Side-chain swaps in a nanobody against the tellurite resistance protein TerB

The target, TerB from Ekhidna: MKDVVKFRALIGIAQADGDFDSAEKEFIRNLAELEGLSMKELKELLQTADKTGNLVKDLDFDDKIDILTYMVKLMKIDGKVLISEIKFCEKVARGLGFEEKSIGFLSGIIEGNPTDTPNFGSIKHRMRKYIIE

The starting binder, a nanobody: QVQLQESGGGLVQAGGSLRLSCAASGSTVGIYAMGWYRQAPGKEREQVAGITNAGFAVYADSVKGRFTISRDNDTVYLQMNSLKPEDTAVYYCAATKREYAWFRGSYDYWGQGTQVTVSS

Predicted structure:
Amino acid sequence: MKDVVKFRALIGIAQADGDFDSAEKEFIRNLAELEGLSMKELKELLQTADKTGNLVKDLDFDDKIDILTYMVKLMKIDGKVLISEIKFCEKVARGLGFEEKSIGFLSGIIEGNPTDTPNFGSIKHRMRKYIIE
Amino acid sequence: QVQLQESGGGLVQAGGSLRLSCAASGSTVGIYAMGWYRQAPGKEREQVAGITNAGFAVYADSVKGRFTISRDNDTVYLQMNSLKPEDTAVYYCAATKREYAWFRGSYDYWGQGTQVTVSS
Repeated sequence: MKDVVKFRALIGIAQADGDFDSAEKEFIRNLAELEGLSMKELKELLQTADKTGNLVKDLDFDDKIDILTYMVKLMKIDGKVLISEIKFCEKVARGLGFEEKSIGFLSGIIEGNPTDTPNFGSIKHRMRKYIIE
Repeated sequence: QVQLQESGGGLVQAGGSLRLSCAASGSTVGIYAMGWYRQAPGKEREQVAGITNAGFAVYADSVKGRFTISRDNDTVYLQMNSLKPEDTAVYYCAATKREYAWFRGSYDYWGQGTQVTVSS
């Protein structure tokens, strides 16, 4: 997940209900660090988020799976998952058009090991049953 | 029908440690997740930690880095380090057989609770 468009969509979802709290901002900051997005790039995206419009429409299915997969990977990376992290992942899943329980499914199959590469093919196939729309 | 029995509560000074245990008995086949909730006087009950039968653990933000949940079959433990007066509460063990509901506070079975008191 190294695409600025994906981060813009993620920030847009986080802000959509007007409740973009400090835990959600910290999560996005950590995700940007994991994926190699510079803090300058992230700061600009956060400052211009209300100007980017609804970028979810620009995401294909693979993009949406990529976003959720790496969010769940980050959530699990140190083995101590926070309830606030689960709630944020569920919020993003809803914003991308998936049932919230898809996060429980992803949490069961994605390892938080920094060297582990998610099997996107299998994940994409199995995630189709959680589509709301 | 599942019965949950907590132990290990007590009085401890701030900065100290306690280890809570909870054993499940009865119809324990199919328990998916177990966890700990707490309720301080005048506050709503809140989830502290939970763990699945596969060892996947979650924590409240307020206990990050201080508490560790672990599980051995149908016994769940909560190691509480660096305790603060704000951790004073009745701690309840909980269990559920339902997948995907466990981190939303939808536990089916509850213990009677054990008091943890952290003095300053």

The site on TerB combines a loop carrying Val81 and Leu82 with helical surface that includes hydrophobic Ile83 and Ile86, small Gly104 and Ser107, and charged Lys76, Glu90 and Glu100. The nanobody's second binding loop, CDR2, lies along the stretch around target Val81, while its third, CDR3, reaches the area around target Gly104 and the glutamates. Both chains are numbered sequentially, with no antibody scheme.

All structures and binding effects described here come from a prediction model, and none has been measured in a laboratory. Each mutant is made from the best design so far, the current lead, and compared with it. Swaps are always in the binder.

What does Tyr100Arg, in CDR3, do to the starting design?

Result: The mutant ranks worse, and the starting design remains the current lead. Binder Tyr100 rests against target Lys101, Gly104 and Phe105, whereas with arginine the model cannot place the binder reliably. A flat ring probably suits this surface better than a flexible, charged chain.

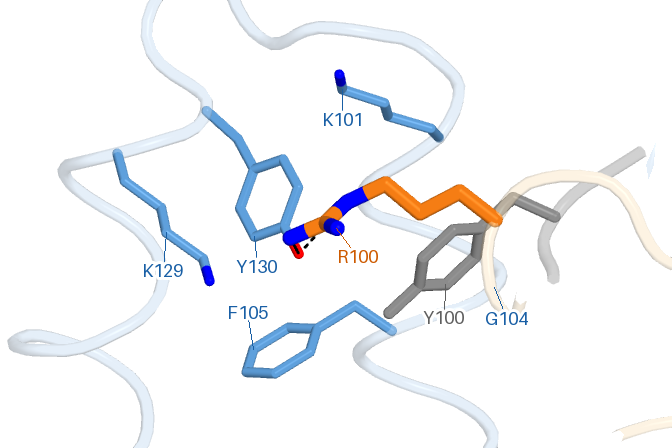
Tyr100Arg near target Lys101, Gly104 and Phe105, with the old side chain in gray, the new one in orange and target residues in blue. These views use one predicted model apiece and draw its polar contacts as dashes; the text goes by what most predictions agree on, which may be fewer bonds.

How does Val58Ile/Tyr100Trp/Trp102Tyr, spanning CDR2 and CDR3, compare?

Result: The modelled interaction gets stronger, and all three swaps are carried forward. Binder Val58 touches target Val81, Ile83 and Ile86, and Ile58 keeps Val81 and Ile86. Binder Trp100 settles on target Gly104, giving up the tyrosine's other contacts, while neither residue at binder position 102 has a lasting partner. Glycine leaves room on a helix for a broad ring, which may favor tryptophan, but no single swap can be credited.

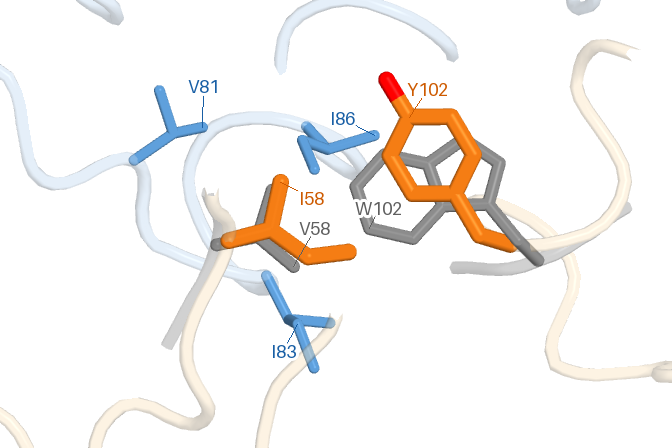
Val58Ile and Trp102Tyr, shown with target Val81, Ile83 and Ile86.

What follows when Ser106Glu adds a negative charge to CDR3?

Result: This mutant ranks far better and becomes the current lead. Neither serine nor glutamate here stays in contact with TerB, but binder Trp100 now also reaches target Ser107 and Gly108. The glutamate may act indirectly by shaping CDR3, although the contacts do not show how.

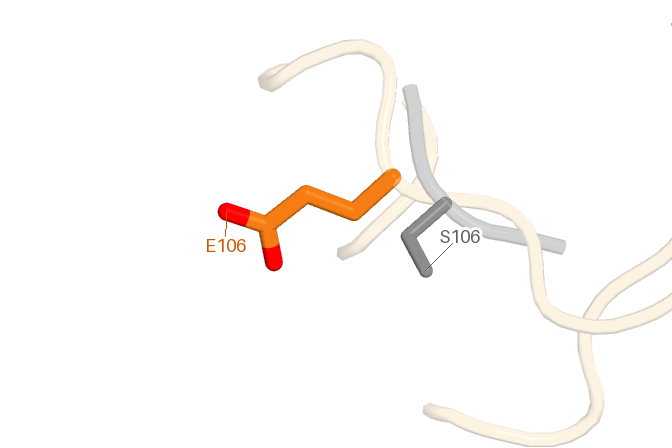
Ser106Glu in the binder, with no target residue near enough to be drawn.

How does the calculation treat Ala57Gly/Tyr59Phe/Phe103Leu?

Result: It is strongly disfavored. In CDR2, Gly57 makes a backbone hydrogen bond to target Val81, which alanine only grazes. Binder Phe59 retains the tyrosine's backbone bonds to target Val81 and Ile83 and adds contact with Lys80, while binder Ile58 loses the contact with target Ile83 that it has in the current lead. In CDR3, Phe103 lies against target Ile86, Ile103, Gly104 and Ser107, but leucine reaches only Ile86. That lost packing is a plausible cause, though this mutant cannot separate the swaps.

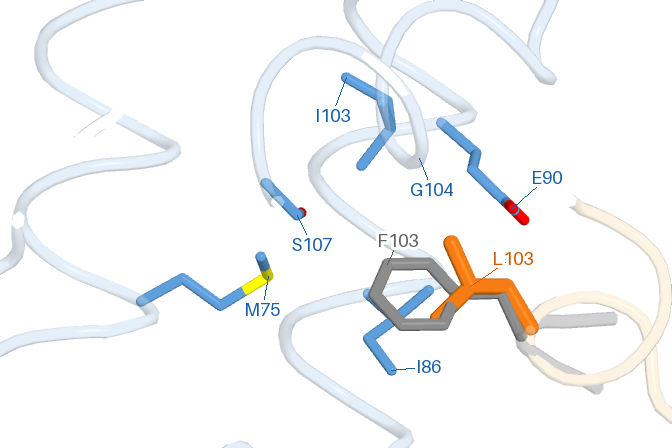
Phe103Leu amid target Met75, Ile86, Ile103, Gly104 and Ser107.

What does Phe103Leu do by itself?

Result: The swap is expected to reduce affinity greatly. Leucine again keeps only target Ile86, and binder Trp100 loses target Ser107. Hydrophobic character alone seems insufficient here, with the flat phenyl ring needed to span from target Ile86 to the helix carrying Gly104.

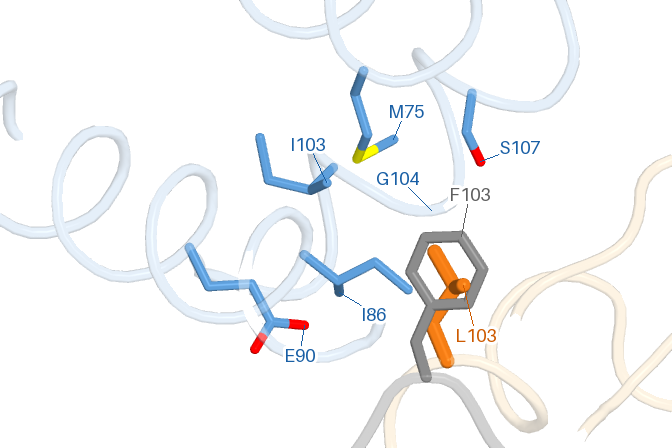
Phe103Leu as a single swap, beside target Ile86, Ile103, Gly104 and Ser107.

Where does Phe56Leu/Ile58Leu/Trp100Tyr rank?

Result: It ranks far worse than the current lead. Binder Leu56 keeps the phenylalanine's contacts with target Lys76 and Val81 but misses Ser107. Binder Leu58 meets the same residues as isoleucine, and Ala57 gains a backbone bond to target Val81. CDR3 changes more: Tyr100 has no stable contact where tryptophan covers target Gly104, Ser107 and Gly108, and binder Phe103 loses target Ile103. The loosened CDR3 may be responsible, but no swap is isolated.

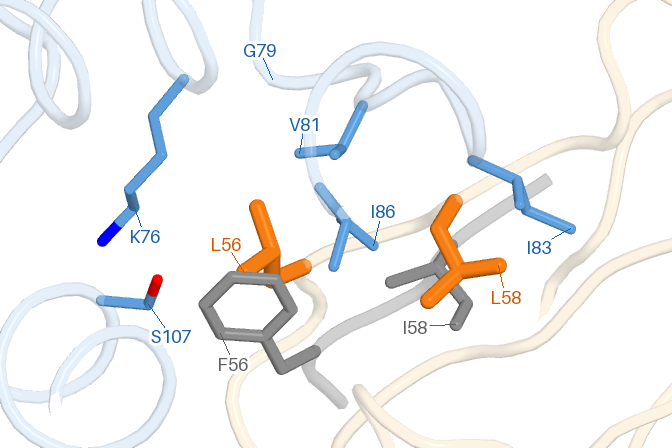
Ile58Leu and Phe56Leu near target Lys76, Val81, Ile83, Ile86 and Ser107.

What is predicted for Phe56His/Ala57Tyr/Phe103Ala?

Result: By the model, this mutant is far less likely to bind. No dependable arrangement of the complex emerges, so its new contacts are unknown. Alanine removes the ring lying on target Ile86 and Ile103, histidine brings polarity beside target Val81, and tyrosine adds bulk where binder Ala57 only brushes the surface. Any of these could contribute.

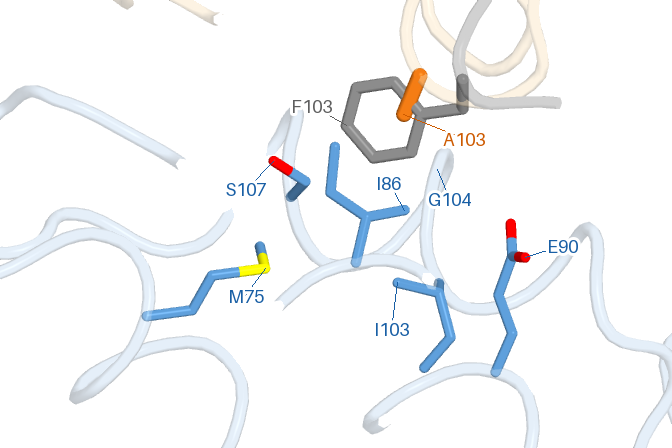
Phe103Ala with target Met75, Ile86, Ile103 and Ser107.

What happens with Phe56Trp/Ala57Ser/Tyr59Asp, all in CDR2?

Result: The calculation heavily disfavors it, and the binder's position becomes uncertain. In the current lead, this segment rests on target Lys76, Val81 and Ser107 and pairs with the backbone of Val81 and Ile83. A larger ring, an added hydroxyl and a new charge may together unsettle that fit.

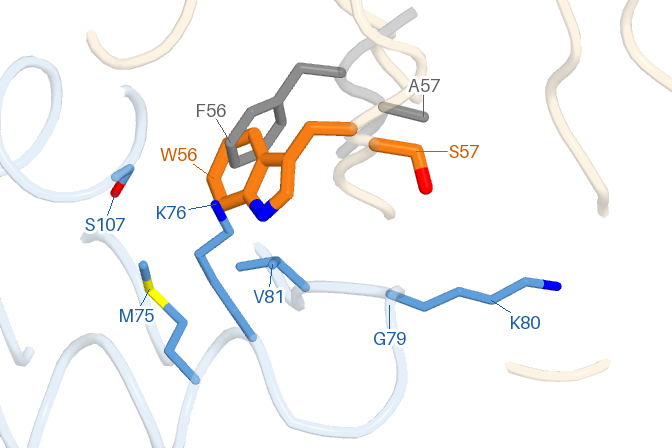
Phe56Trp and Ala57Ser beside target Lys76, Lys80, Val81 and Ser107.

How does the single CDR2 swap Ile58Thr fare?

Result: The modelled interaction gets much weaker. Binder Ile58 sits on a hydrophobic patch formed by target Val81, Ile83 and Ile86, and with threonine the model finds no convincing complex. Threonine shares isoleucine's branching next to the backbone, but it is smaller and carries a hydroxyl that is probably costly to bury here.

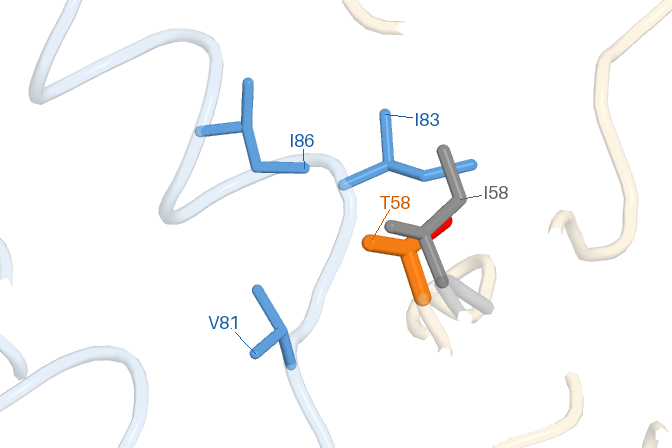
Ile58Thr facing target Val81, Ile83 and Ile86.

What comes of exchanging aromatic residues for one another in Phe56Tyr/Tyr59Phe/Phe103Trp?

Result: A large reduction in affinity is expected. Binder Tyr56 keeps target Lys76 but loses Val81 and Ser107, while binder Phe59 preserves the backbone pairing. Binder Trp103 holds target Ile86, Gly104 and Ser107 but loses Ile103. Nearby, binder Trp100 leaves target Ser107 and Gly108, and binder Arg104 loses its salt bridge to target Glu100. The larger rings may be displacing their neighbors.

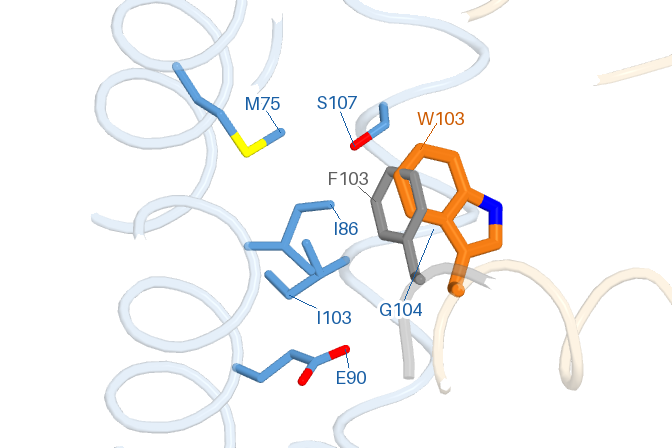
Phe103Trp among target Ile86, Glu90, Ile103, Gly104 and Ser107.

What is the effect of Ile58Pro?

Result: The mutant ranks far worse. The isoleucine's packing on target Val81, Ile83 and Ile86 gives way to a complex too uncertain to interpret. Proline offers less hydrophobic reach and constrains the backbone, which could also disturb the hydrogen bonds of neighboring binder Tyr59.

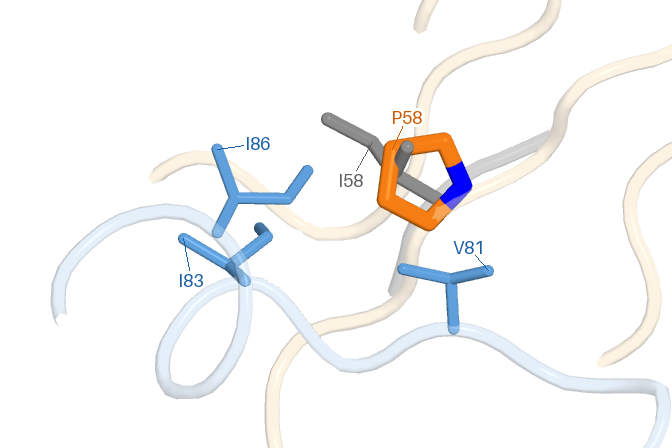
Ile58Pro next to target Val81, Ile83 and Ile86.

How does Phe56Leu behave on its own?

Result: It ranks about the same, and the current lead keeps Phe56. Leucine retains target Lys76 and gives up Val81 and Ser107, while binder Ala57 gains a backbone bond to target Val81, perhaps in compensation. The ring appears dispensable, which suggests that the earlier Phe56Leu/Ile58Leu/Trp100Tyr suffers from its other swaps or from the combination.

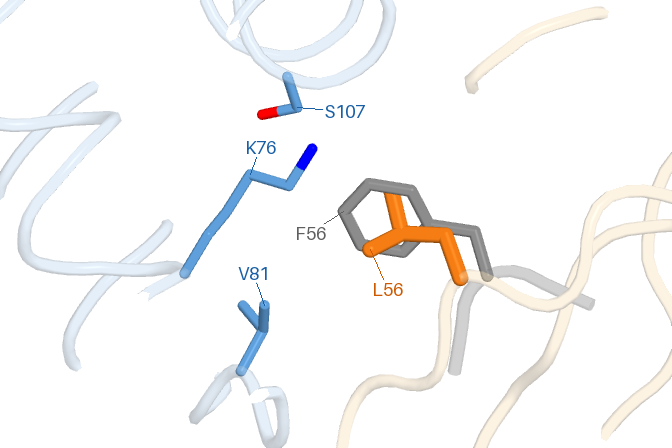
Phe56Leu alongside target Lys76, Val81 and Ser107.

And how does Phe103Trp behave on its own?

Result: Binding becomes far less likely, by the model. Tryptophan touches the same target residues as phenylalanine, namely Ile86, Ile103, Gly104 and Ser107. Binder Trp100, however, moves off target Gly104, Ser107 and Gly108 and onto Lys101, so the two rings probably compete for space. Taken with the leucine mutant, this suggests a closely sized site that phenylalanine fills without crowding.

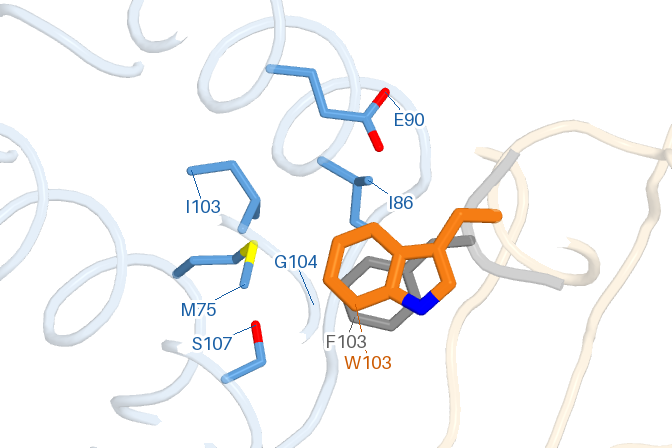
Phe103Trp as a single swap, with target Ile86, Ile103, Gly104 and Ser107.

What does the model make of Phe56Glu/Trp100Gln/Arg104Asn?

Result: The modelled interaction is far weaker. Binder Glu56 replaces ring packing with a salt bridge to target Lys76 and a hydrogen bond to Ser107. Binder Gln100 meets only target Lys101, leaving the tryptophan's patch, and binder Ile58 loses target Ile83. Where binder Arg104 forms salt bridges with target Glu90 and Glu100, asparagine merely skims target Lys87. The new polar bonds apparently cannot repay these combined losses.

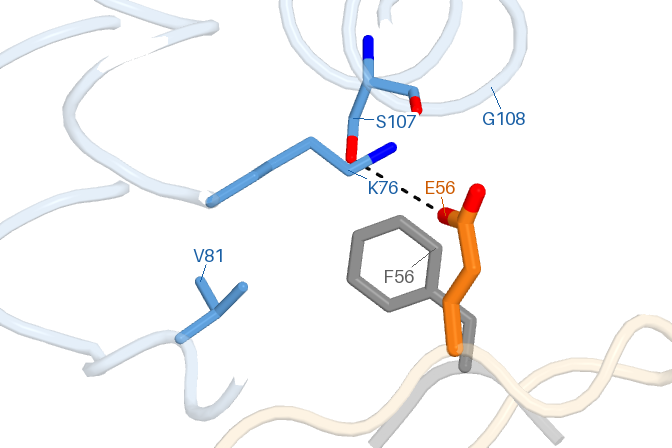
Phe56Glu near target Lys76, Val81, Ser107 and Gly108.

Where does Trp100Leu, in CDR3, leave the design?

Result: The swap is strongly disfavored by the calculation. Leucine touches target Lys101 and Gly104 but does not cover Ser107 and Gly108 as tryptophan does. A helix face made of such small residues seems to suit a wide, flat ring, consistent with the arginine, tyrosine and glutamine variants at this position.

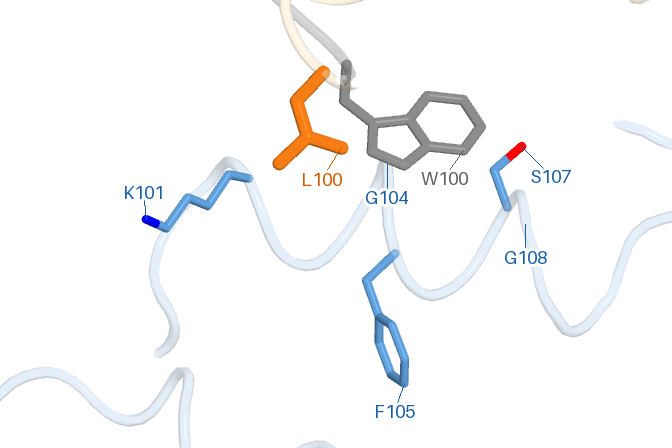
Trp100Leu beside target Lys101, Gly104, Phe105, Ser107 and Gly108.

How does the CDR2 mutant Ala57Gly/Ile58Val/Tyr59Pro compare?

Result: It ranks far worse, with no trustworthy placement on TerB. Binder Tyr59 bonds through its backbone to target Val81 and Ile83, and proline lacks the amide hydrogen that such pairing usually uses. Glycine also adds flexibility, and valine trims the side chain on the hydrophobic patch. Since the starting design accommodates Val58, proline is the likelier cause, though it is not tested alone.

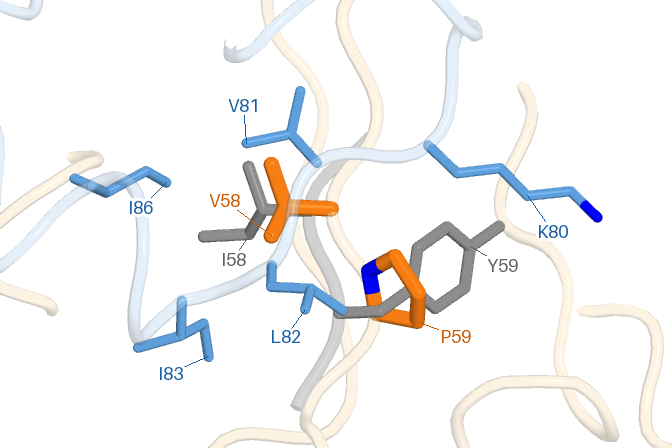
Ile58Val and Tyr59Pro along target Lys80, Val81, Leu82, Ile83 and Ile86.

What happens when Ile58Phe brings a ring to the hydrophobic patch?

Result: This is expected to reduce affinity sharply. Phenylalanine contacts target Val81, Ile83 and Ile86 just as isoleucine does, so its own contacts do not explain the drop. Binder Trp100 and Phe103 both lose target Ser107, hinting that extra bulk under CDR2 shifts the seating of CDR3.

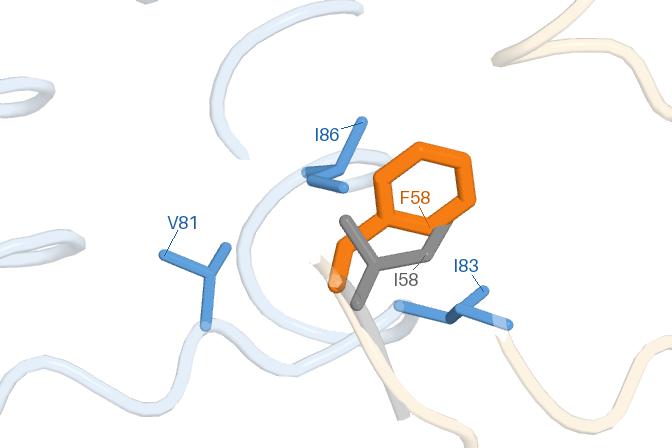
Ile58Phe against target Val81, Ile83 and Ile86.

What is predicted for Phe56Tyr/Tyr59Arg/Arg104Leu?

Result: The model finds it much less likely to bind and settles on no reliable geometry. Leucine cannot reproduce the salt bridges from binder Arg104 to target Glu90 and Glu100. Binder Arg59 would add positive charge near target Lys80, and binder Tyr56 a hydroxyl near target Lys76 and Val81. The lost charge pairing is a reasonable suspect, but its share is unknown.

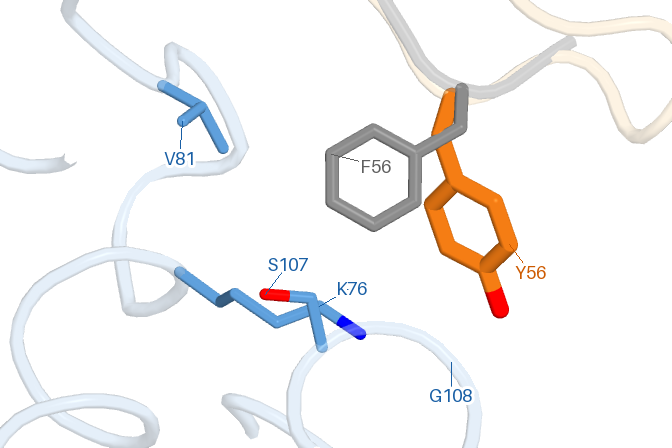
Phe56Tyr, overlaid on the current lead's pose, with target Lys76, Val81, Ser107 and Gly108.

The best design overall is Val58Ile/Tyr100Trp/Trp102Tyr/Ser106Glu, which ranks far better than the start and has a confidently predicted interface.

Its sequence: QVQLQESGGGLVQAGGSLRLSCAASGSTVGIYAMGWYRQAPGKEREQVAGITNAGFAIYADSVKGRFTISRDNDTVYLQMNSLKPEDTAVYYCAATKREWAYFRGEYDYWGQGTQVTVSS

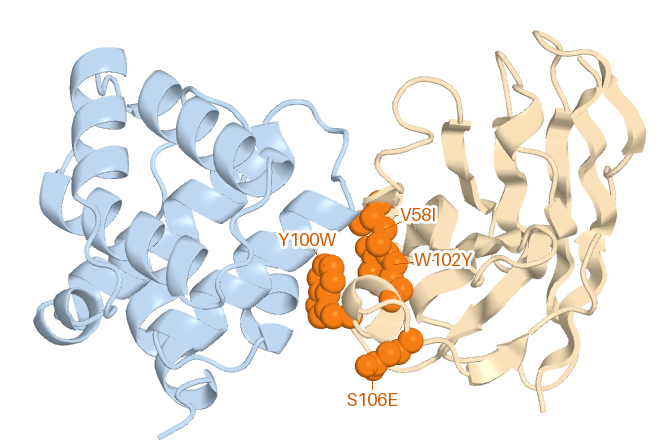
The whole final complex, with TerB in pale blue, the nanobody in pale orange and the side chains that differ from the start as orange spheres.

Against this face of TerB, the predictions favor a CDR2 that combines hydrophobic packing with backbone pairing. Binder Ile58 suits target Val81, Ile83 and Ile86, and position 59 supplies backbone hydrogen bonds to the same stretch. Binder position 56, beside target Lys76, accepts phenylalanine or leucine. The framework adds contacts that no mutant tests: Gln47 on target Ile83, Asp61 and Lys64 on target Leu82, and hydrogen bonds from Asp61 to target Ser84.

In CDR3, the predictions favor tryptophan at position 100, across target Gly104, Ser107 and Gly108, and phenylalanine at position 103, against target Ile86 and Ile103. Binder Arg104 appears worth keeping for its pairing with target Glu90 and Glu100, although it is only ever replaced alongside other swaps. Binder Glu106 is strongly favored despite having no steady partner on the target.

The calculation disfavors threonine, proline or phenylalanine at binder position 58, leucine or arginine at 100, and both the smaller and the larger side chains tried at 103. Proline within the paired stretch of CDR2 looks best avoided, as does extra bulk that keeps its own contacts while moving binder Trp100 off its patch.